Student: The binder covers a mostly helical surface of a four-helix bundle copper-binding protein from Methylophilaceae, where phenylalanines and leucines lie among acidic side chains.

The target's sequence is MTKQNLKHCMELCKKCAEACENCAIACESEARPMMRSCIELDMDCADFCRLTASFIARGSDFIELVCQDCAEICTACAEECGQHATAHCRQCAEACRACAEECLKVGAAAFA

The starting design, a 79-residue minibinder, is DSFSKKQLKELFLANYERWKKELQEIASKLETFKDKKKALFIHMAKVFRFLRKYFRGNPVYAYELVFSLAEELFEEIKQ

The predicted pose of the binder on its target:
């Protein structure tokens, strides 16, 4: 696992957090009950992605552990947001998928 | 429905020593720090998933509970 791979993962986590925050705000302004699950997962995913980025930034011994869990949370968020056709939900789902893929690679490095 | 933060912490504390002993047993059968670290992280991920079955609130809170146990066990396997 390289320093460049960790930096890339951290950048994707930050971008994912921003996309989820923006999506939650947009979904809340629409005030439709069908969006409640998306909003909740967006908020949870954003918080967890920022936690993950902080672990990477400080060089934590637990980066692989937090990335394994981040990938799971981002995957759930992407699946929920991907069910909605609005642009902010699609953008969020794409960011979550990219983050989850990179987090899986980082998390799997502990087992290689 | 979902546990409160207080209920989740109580569930975590009620199982803390059992999860600690389970990892210590697994780790005692492994020779290298690298293998013990792998086992620790797999075990801690299972604990996280277990807590999330009962707690649908912010996953950062559940992770922080698991992380406290993970830190303790990590220091043990380092020695």
């Amino acid at each position: 696992m390289t320093k460049q791979n960790l930096k890339h993962c951290m950048e994707l986590c930050k971008k994912c957090a921003e996309a989820c925050e923006n999506c939650a705000i947009a979904c809340e302004s629409e005030a439709r009950p069908m969006m409640r699950s998306c909003i909740e997962l967006d908020m949870d995913c954003a918080d967890f992605c920022r936690l993950t980025a902080s672990f990477i930034a400080r060089g934590s011994d637990f980066i692989e552990l937090v990335c394994q869990d981040c990938a799971e949370i981002c995957t759930a968020c992407a699946e929920e947001c991907g069910q909605h056709a609005t642009a902010h939900c699609r953008q969020c789902a794409e960011a979550c998928r990219a983050c989850a893929e990179e987090c899986l690679k980082v998390g799997a490095a502990a087992f290689a | 429905d979902s546990f409160s933060k207080k209920q989740l912490k109580e569930l975590f504390l009620a199982n803390y020593e059992r999860w600690k002993k389970e990892l210590q047993e697994i780790a005692s059968k492994l020779e290298t720090f690298k293998d013990k670290k792998k086992a620790l992280f797999i075990h801690m991920a299972k604990v996280f998933r277990f807590l999330r079955k009962y707690f649908r609130g912010n996953p950062v809170y559940a992770y922080e509970l698991v992380f406290s146990l993970a830190e303790e066990l990590f220091e043990e396997i380092k020695q």

How are its variants judged?

Tutor: Each candidate is compared with the parent, the best design so far. All structures and outcomes here are computed, and none is measured.

Student: The first change is Val60Tyr, in the binder's helix 3. The valine rests against target Asp47, Phe48 and Leu51. What happens?

Tutor: This candidate is expected to be a much weaker binder, and it has no reliable placement on the target. The space that suits valine is probably too small for tyrosine.

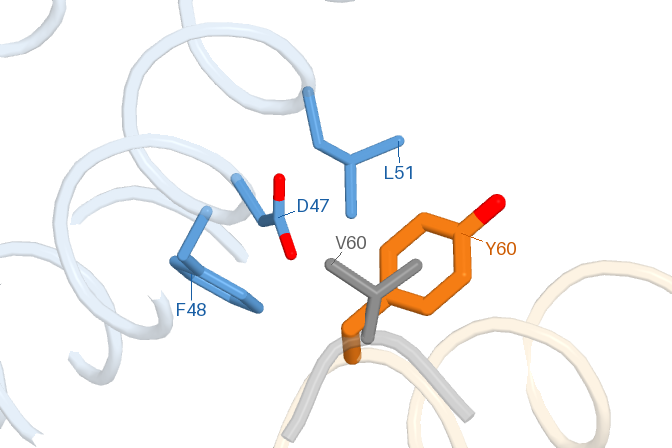
Binder change Val60Tyr is shown with target Asp47, Phe48 and Leu51, the old side chain in gray, the new in orange and target residues in blue. Only one of the repeated predictions is pictured each time, with dashes for its possible hydrogen bonds; some don't hold up in repeat predictions, and the text doesn't count them.

Student: Binder Lys37, in helix 2, forms a salt bridge with target Glu64. What about Lys37Ser?

Tutor: It scores far below the parent, with no dependable binding arrangement. Serine cannot make that salt bridge and supports a helix less well, and either could matter.

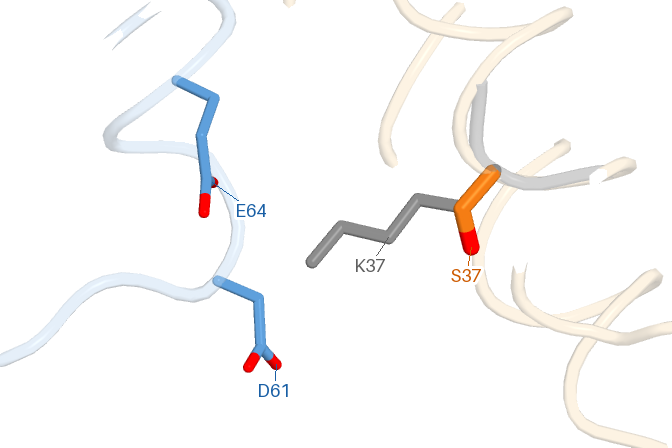
Lys37Ser is laid onto the parent's pose beside target Asp61 and Glu64.

Student: Tyr63Gln replaces a helix 3 ring that touches target Phe48, Leu51, Phe55, Leu65, Val66 and Asp69. How does it fare?

Tutor: It is predicted to bind more tightly and becomes the parent. Glutamine still meets target Phe48 and hydrogen-bonds to Asp69, while binder Phe67 shifts from target Phe62 to Leu65 and Val66. A slimmer polar side chain may satisfy the aspartate while leaving the hydrophobic patch to its neighbour.

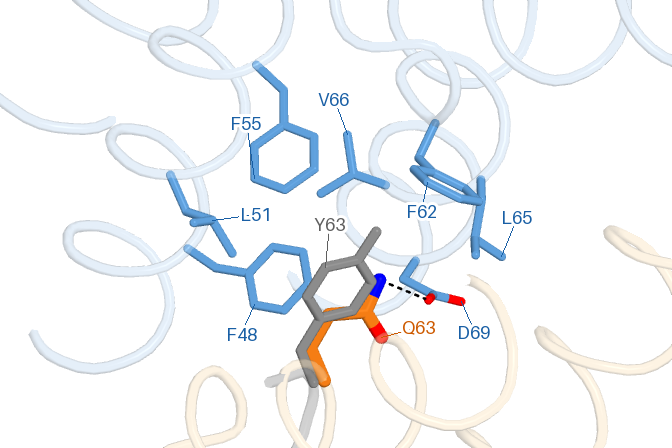
Tyr63Gln appears among target Phe48, Leu51, Phe55, Phe62, Leu65, Val66 and Asp69.

Student: The binder's own Phe55 sits in a loop, without lasting target contact. What does Phe55Ala do?

Tutor: It scores about level with the parent and is not kept. Alanine grazes target Asp44. Binder Arg56 gains a salt bridge to target Glu40, while binder Asn58 loses its hydrogen bond to target Asp47. These and other nearby shifts seem to cancel.

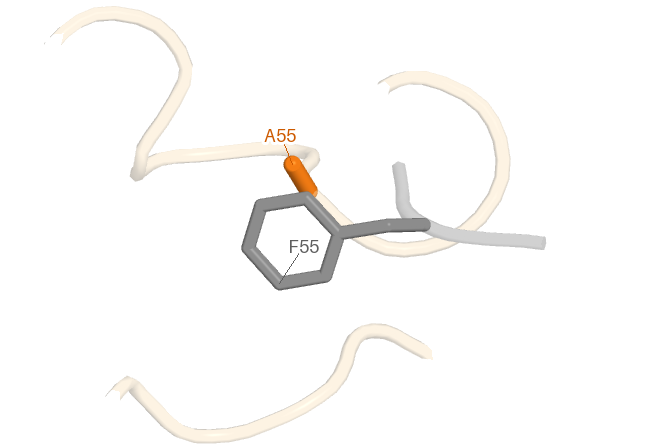
Phe55Ala is shown with no target residue close enough to draw.

Student: Binder Pro59 starts helix 3, against target Asp44, Phe48 and Ile73. And Pro59Lys?

Tutor: The calculation strongly disfavors it. Lysine makes a salt bridge and a backbone hydrogen bond with target Asp44 but leaves Phe48 and Ile73. The polar links apparently cannot replace proline's compact nonpolar fit.

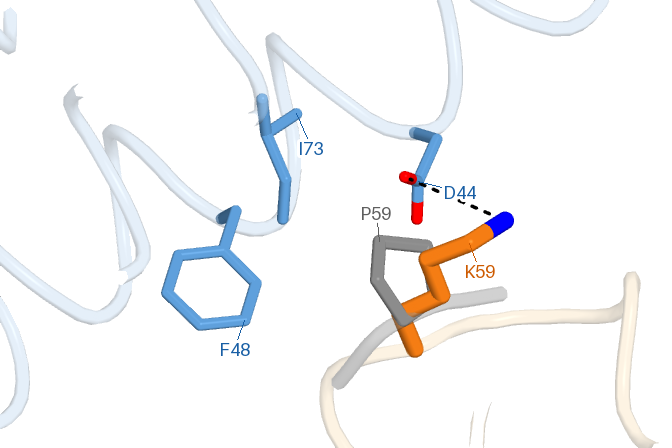
Pro59Lys is drawn with target Asp44, Phe48 and Ile73.

Student: Farther along that helix, binder Phe74 lies against Asp61 and Phe62 in a target loop. How does Phe74Leu compare?

Tutor: It is predicted to bind more weakly. Leucine reaches both residues, and binder Lys78 adds a salt bridge to target Asp61, but a broad aromatic ring probably covers target Phe62 better.

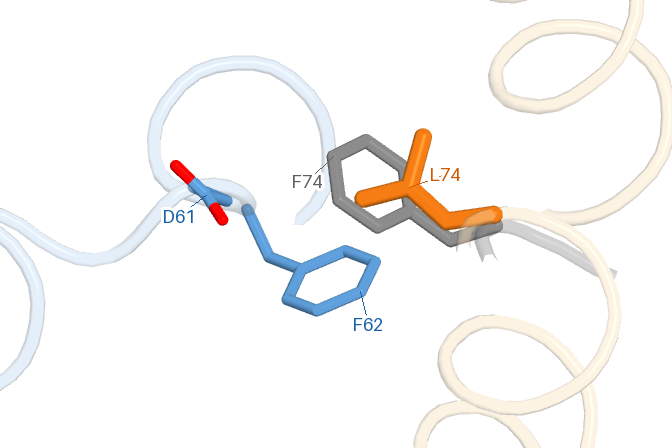
Phe74Leu appears beside target Asp61 and Phe62.

Student: And Phe74Val, replacing the same ring against the same target pair?

Tutor: That scores far below the parent. Valine touches only target Phe62. The order of phenylalanine, leucine, then valine suggests that this position needs reach and surface area.

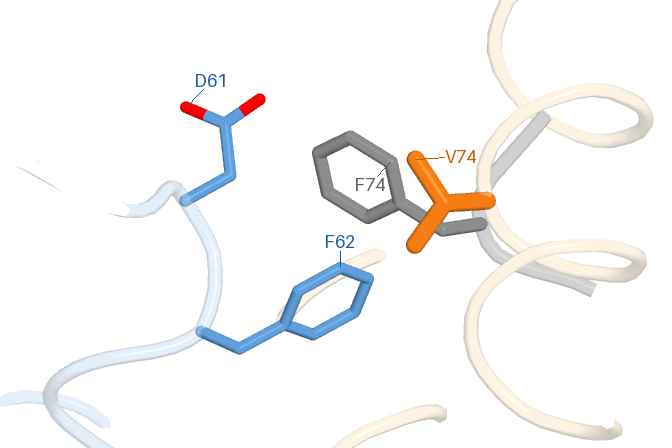
Phe74Val is shown with target Asp61 and Phe62.

Student: In the current parent, binder Lys37 only brushes target Asp61 and Glu64. What follows from Lys37Pro?

Tutor: A much weaker binder is expected. Proline holds no contact with the target, and the binder sits differently. It probably distorts helix 2. Since serine is also a poor helix former, support for the helix could explain both results.

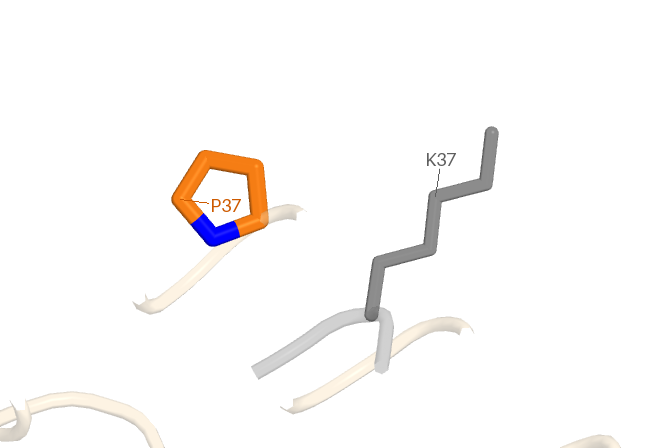
Lys37Pro is shown with the parent laid onto the new pose and no target residue near enough to draw.

Student: One candidate pairs Leu13Glu in helix 1 with Leu69Phe in helix 3. Neither binder leucine consistently touches the target. What is the result?

Tutor: The pair is heavily disfavored by the calculation. The new residues do not engage the target either, so contacts offer no explanation. The binder's own fold may suffer, but neither change can be singled out.

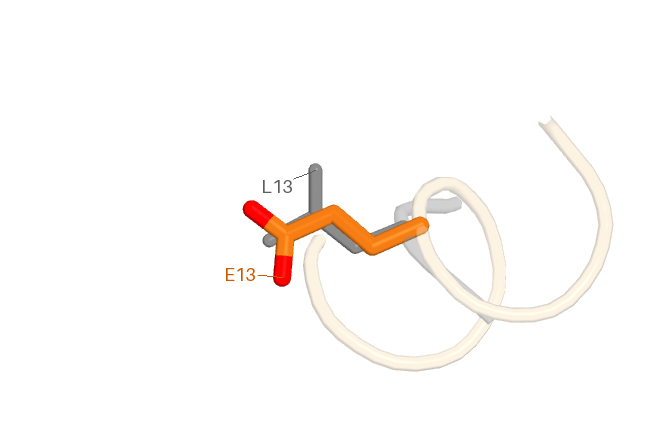
Leu13Glu appears with no target residue within drawing range.

Student: Binder Lys38, in helix 2, leans on target Phe111. What about Lys38Leu?

Tutor: Predicted binding is far weaker, and the binder's position becomes uncertain. Lysine's long, flexible chain may lie along that ring in a way that branched leucine cannot.

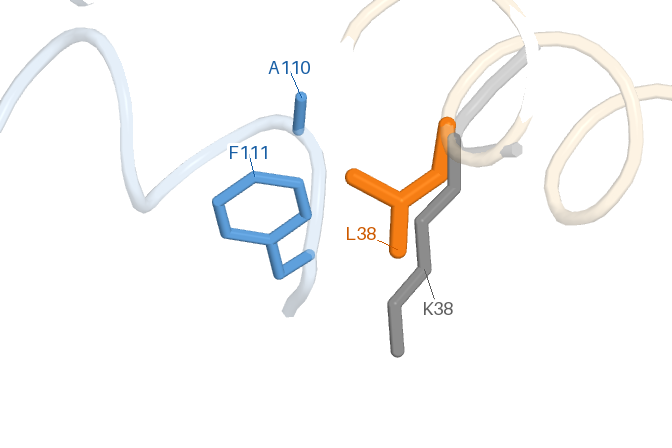
Lys38Leu is laid onto the parent's pose near target Ala110 and Phe111.

Student: Binder Phe67, in helix 3, now touches target Phe55, Leu65 and Val66. How does Phe67Trp do?

Tutor: It scores below the parent. Tryptophan keeps target Phe55 but trades Leu65 and Val66 for Phe62. Its larger ring may be awkward to seat here.

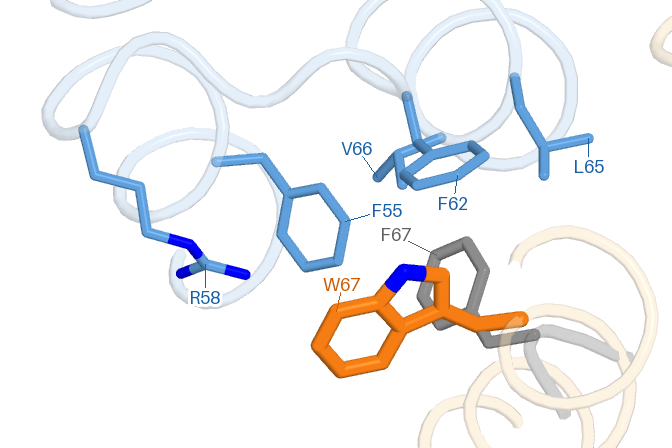
Phe67Trp is drawn among target Phe55, Arg58, Phe62, Leu65 and Val66.

Student: The binder's Phe48, in helix 2, meets the target's Phe48, Asp69 and Ile73. What does Phe48Val bring?

Tutor: It is expected to be a far weaker binder. Valine only skims target Asp69, and binder Gln63 loses its hydrogen bond there. Binder Arg52 gains salt bridges to target Asp69 and Glu72, which seemingly cannot make up for the missing ring.

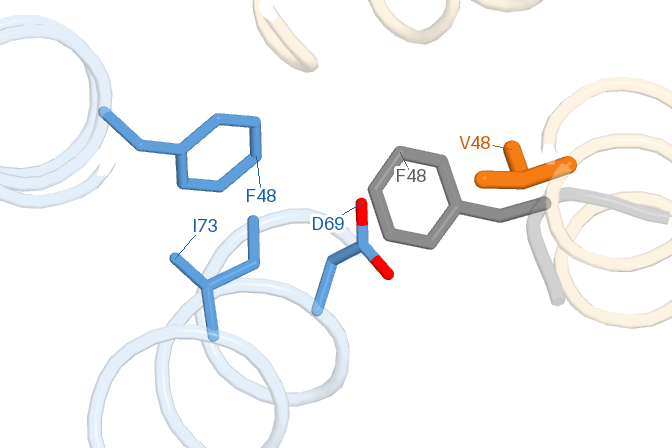
Binder change Phe48Val is shown with target Phe48, Asp69 and Ile73.

Student: Suppose Phe41Tyr and Val60Lys come together. Binder Phe41, in helix 2, contacts target Phe62, Glu64 and Leu65, and the valine still faces target Asp47, Phe48 and Leu51.

Tutor: That candidate scores far below the parent and finds no convincing placement. Lysine may be too large for the valine's site, as tyrosine seems to be, or the hydroxyl at binder position 41 may be costly to bury. Their effects cannot be separated.

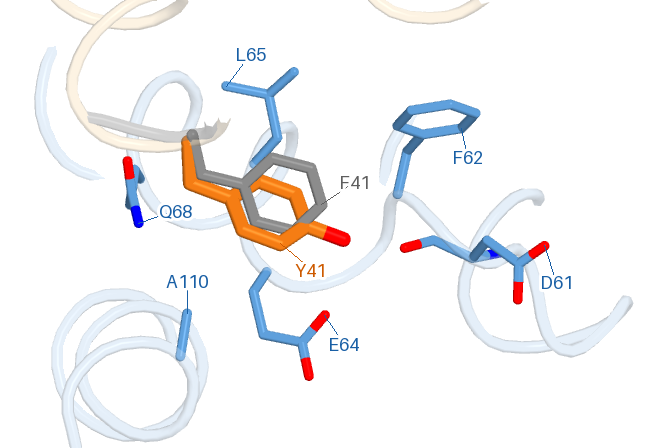
Phe41Tyr is laid onto the parent's pose with target Asp61, Phe62, Glu64, Leu65, Gln68 and Ala110.

Student: Gly57, in a binder loop, lightly touches target Asp44. And Gly57Glu?

Tutor: It is predicted to bind much more weakly. Glutamate also just reaches target Asp44, and binder Asn58 loses its hydrogen bond to target Asp47. Phe55Ala loses that bond without penalty, so charge repulsion or the loss of glycine's backbone freedom is a likelier cause.

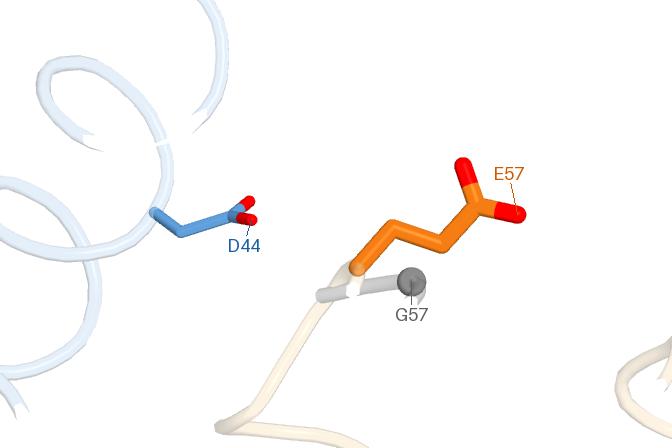
Gly57Glu appears next to target Asp44.

Student: Now take Ala45Arg with Phe67Ile. Binder Ala45, in helix 2, grazes target Leu65, Gln68 and Asp69, while binder Phe67 rests on target Phe55, Leu65 and Val66. How do they fare?

Tutor: The calculation favors the pair, and this candidate becomes the parent. Arginine lies along target Gln68 and forms salt bridges with Asp69 and Glu72. Isoleucine touches target Phe55 and Phe62, and binder Gln63 gains contact with target Leu51. Matching the acidic patch plausibly helps, though neither change is tested alone.

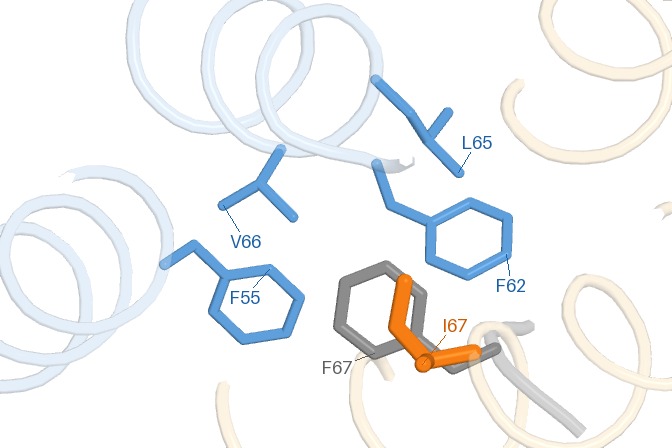
Phe67Ile is drawn with target Phe55, Phe62, Leu65 and Val66.

Student: Binder Ala70, in helix 3, sits against target Phe62. What about Ala70Gln?

Tutor: It scores far below the new parent. Glutamine still touches target Phe62, but binder Phe41 leaves that ring and picks up target Gln68 and Phe111. Binder Lys34 and Lys38 lose contacts with target Ala112 and Phe111, respectively. The extra bulk probably pushes the interface out of register.

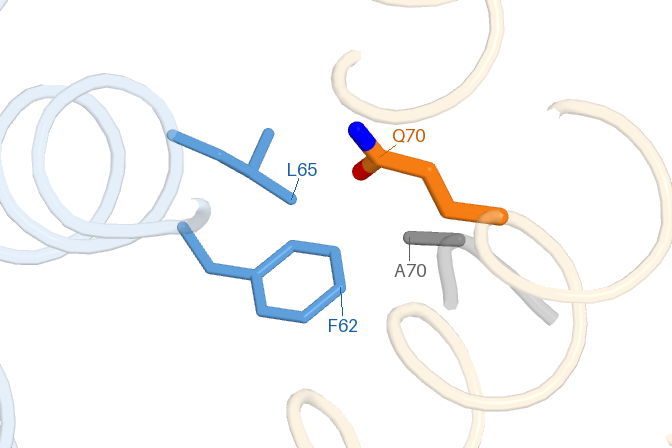
Ala70Gln is shown beside target Phe62 and Leu65.

Student: The adjacent binder residue, Glu71, also touches target Phe62. What does the charge reversal Glu71Lys do?

Tutor: Predicted binding is about the same, and the parent stays. Lysine keeps that contact, which suggests that the side chain's carbon stem matters more than its charge.

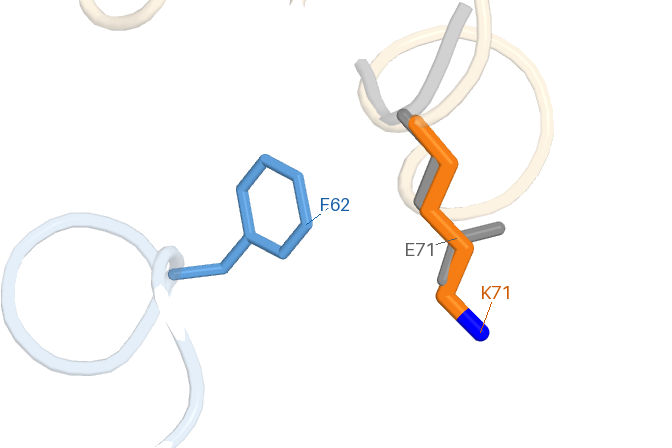
Glu71Lys appears with target Phe62.

Student: Binder Lys34, in helix 2, hydrogen-bonds to the backbone of target Ala112. How does Lys34Ala compare?

Tutor: The calculation has no clear preference, so the change is not carried forward. Alanine makes no lasting contact, implying that this bond to the target's chain end contributes little.

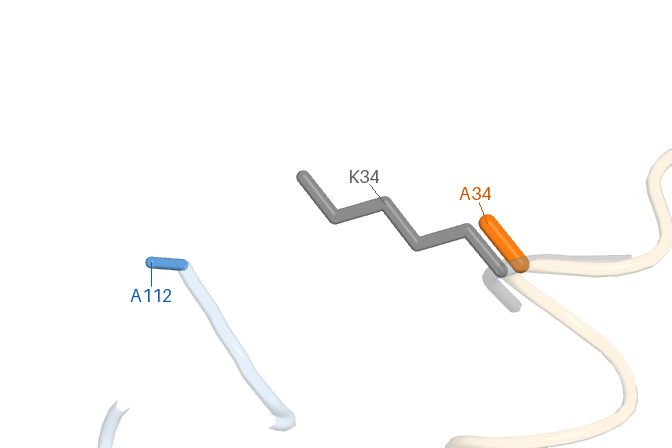
Lys34Ala is drawn with target Ala112.

Student: Which design is best overall?

Tutor: The one carrying Ala45Arg, Tyr63Gln and Phe67Ile. It scores far above the start, and its interface is predicted with confidence.

Its sequence is DSFSKKQLKELFLANYERWKKELQEIASKLETFKDKKKALFIHMRKVFRFLRKYFRGNPVYAQELVISLAEELFEEIKQ

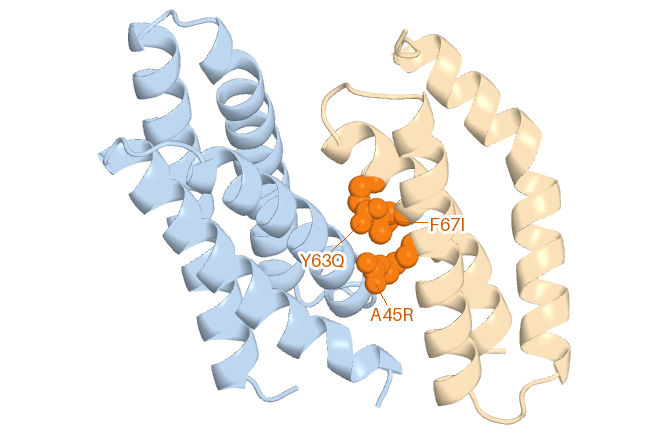
The whole final complex shows the target in pale blue and the binder in pale orange, with side chains that differ from the start as orange spheres.

Student: So what does this target want from a binder?

Tutor: The predictions favor a closely fitted nonpolar face on binder helices 2 and 3, with aromatic rings at 48 and 74 and compact residues at Pro59, Val60 and Ala70. Binder Phe41 and Ile67 complete that face, though their separate contributions are unresolved. The target's acidic Asp69 and Glu72 appear to suit polar partners: binder Gln63 as a hydrogen-bond donor and, in the company of Ile67, a positive Arg45.

The predictions also favor keeping binder Lys37, Lys38 and Gly57, while positions 34, 55 and 71 tolerate the changes tried. They argue against extra bulk at 60, 67 or 70, smaller side chains at 48 or 74, poor helix formers at 37, an acid at 57, and giving up a fitted hydrophobic contact for a salt bridge.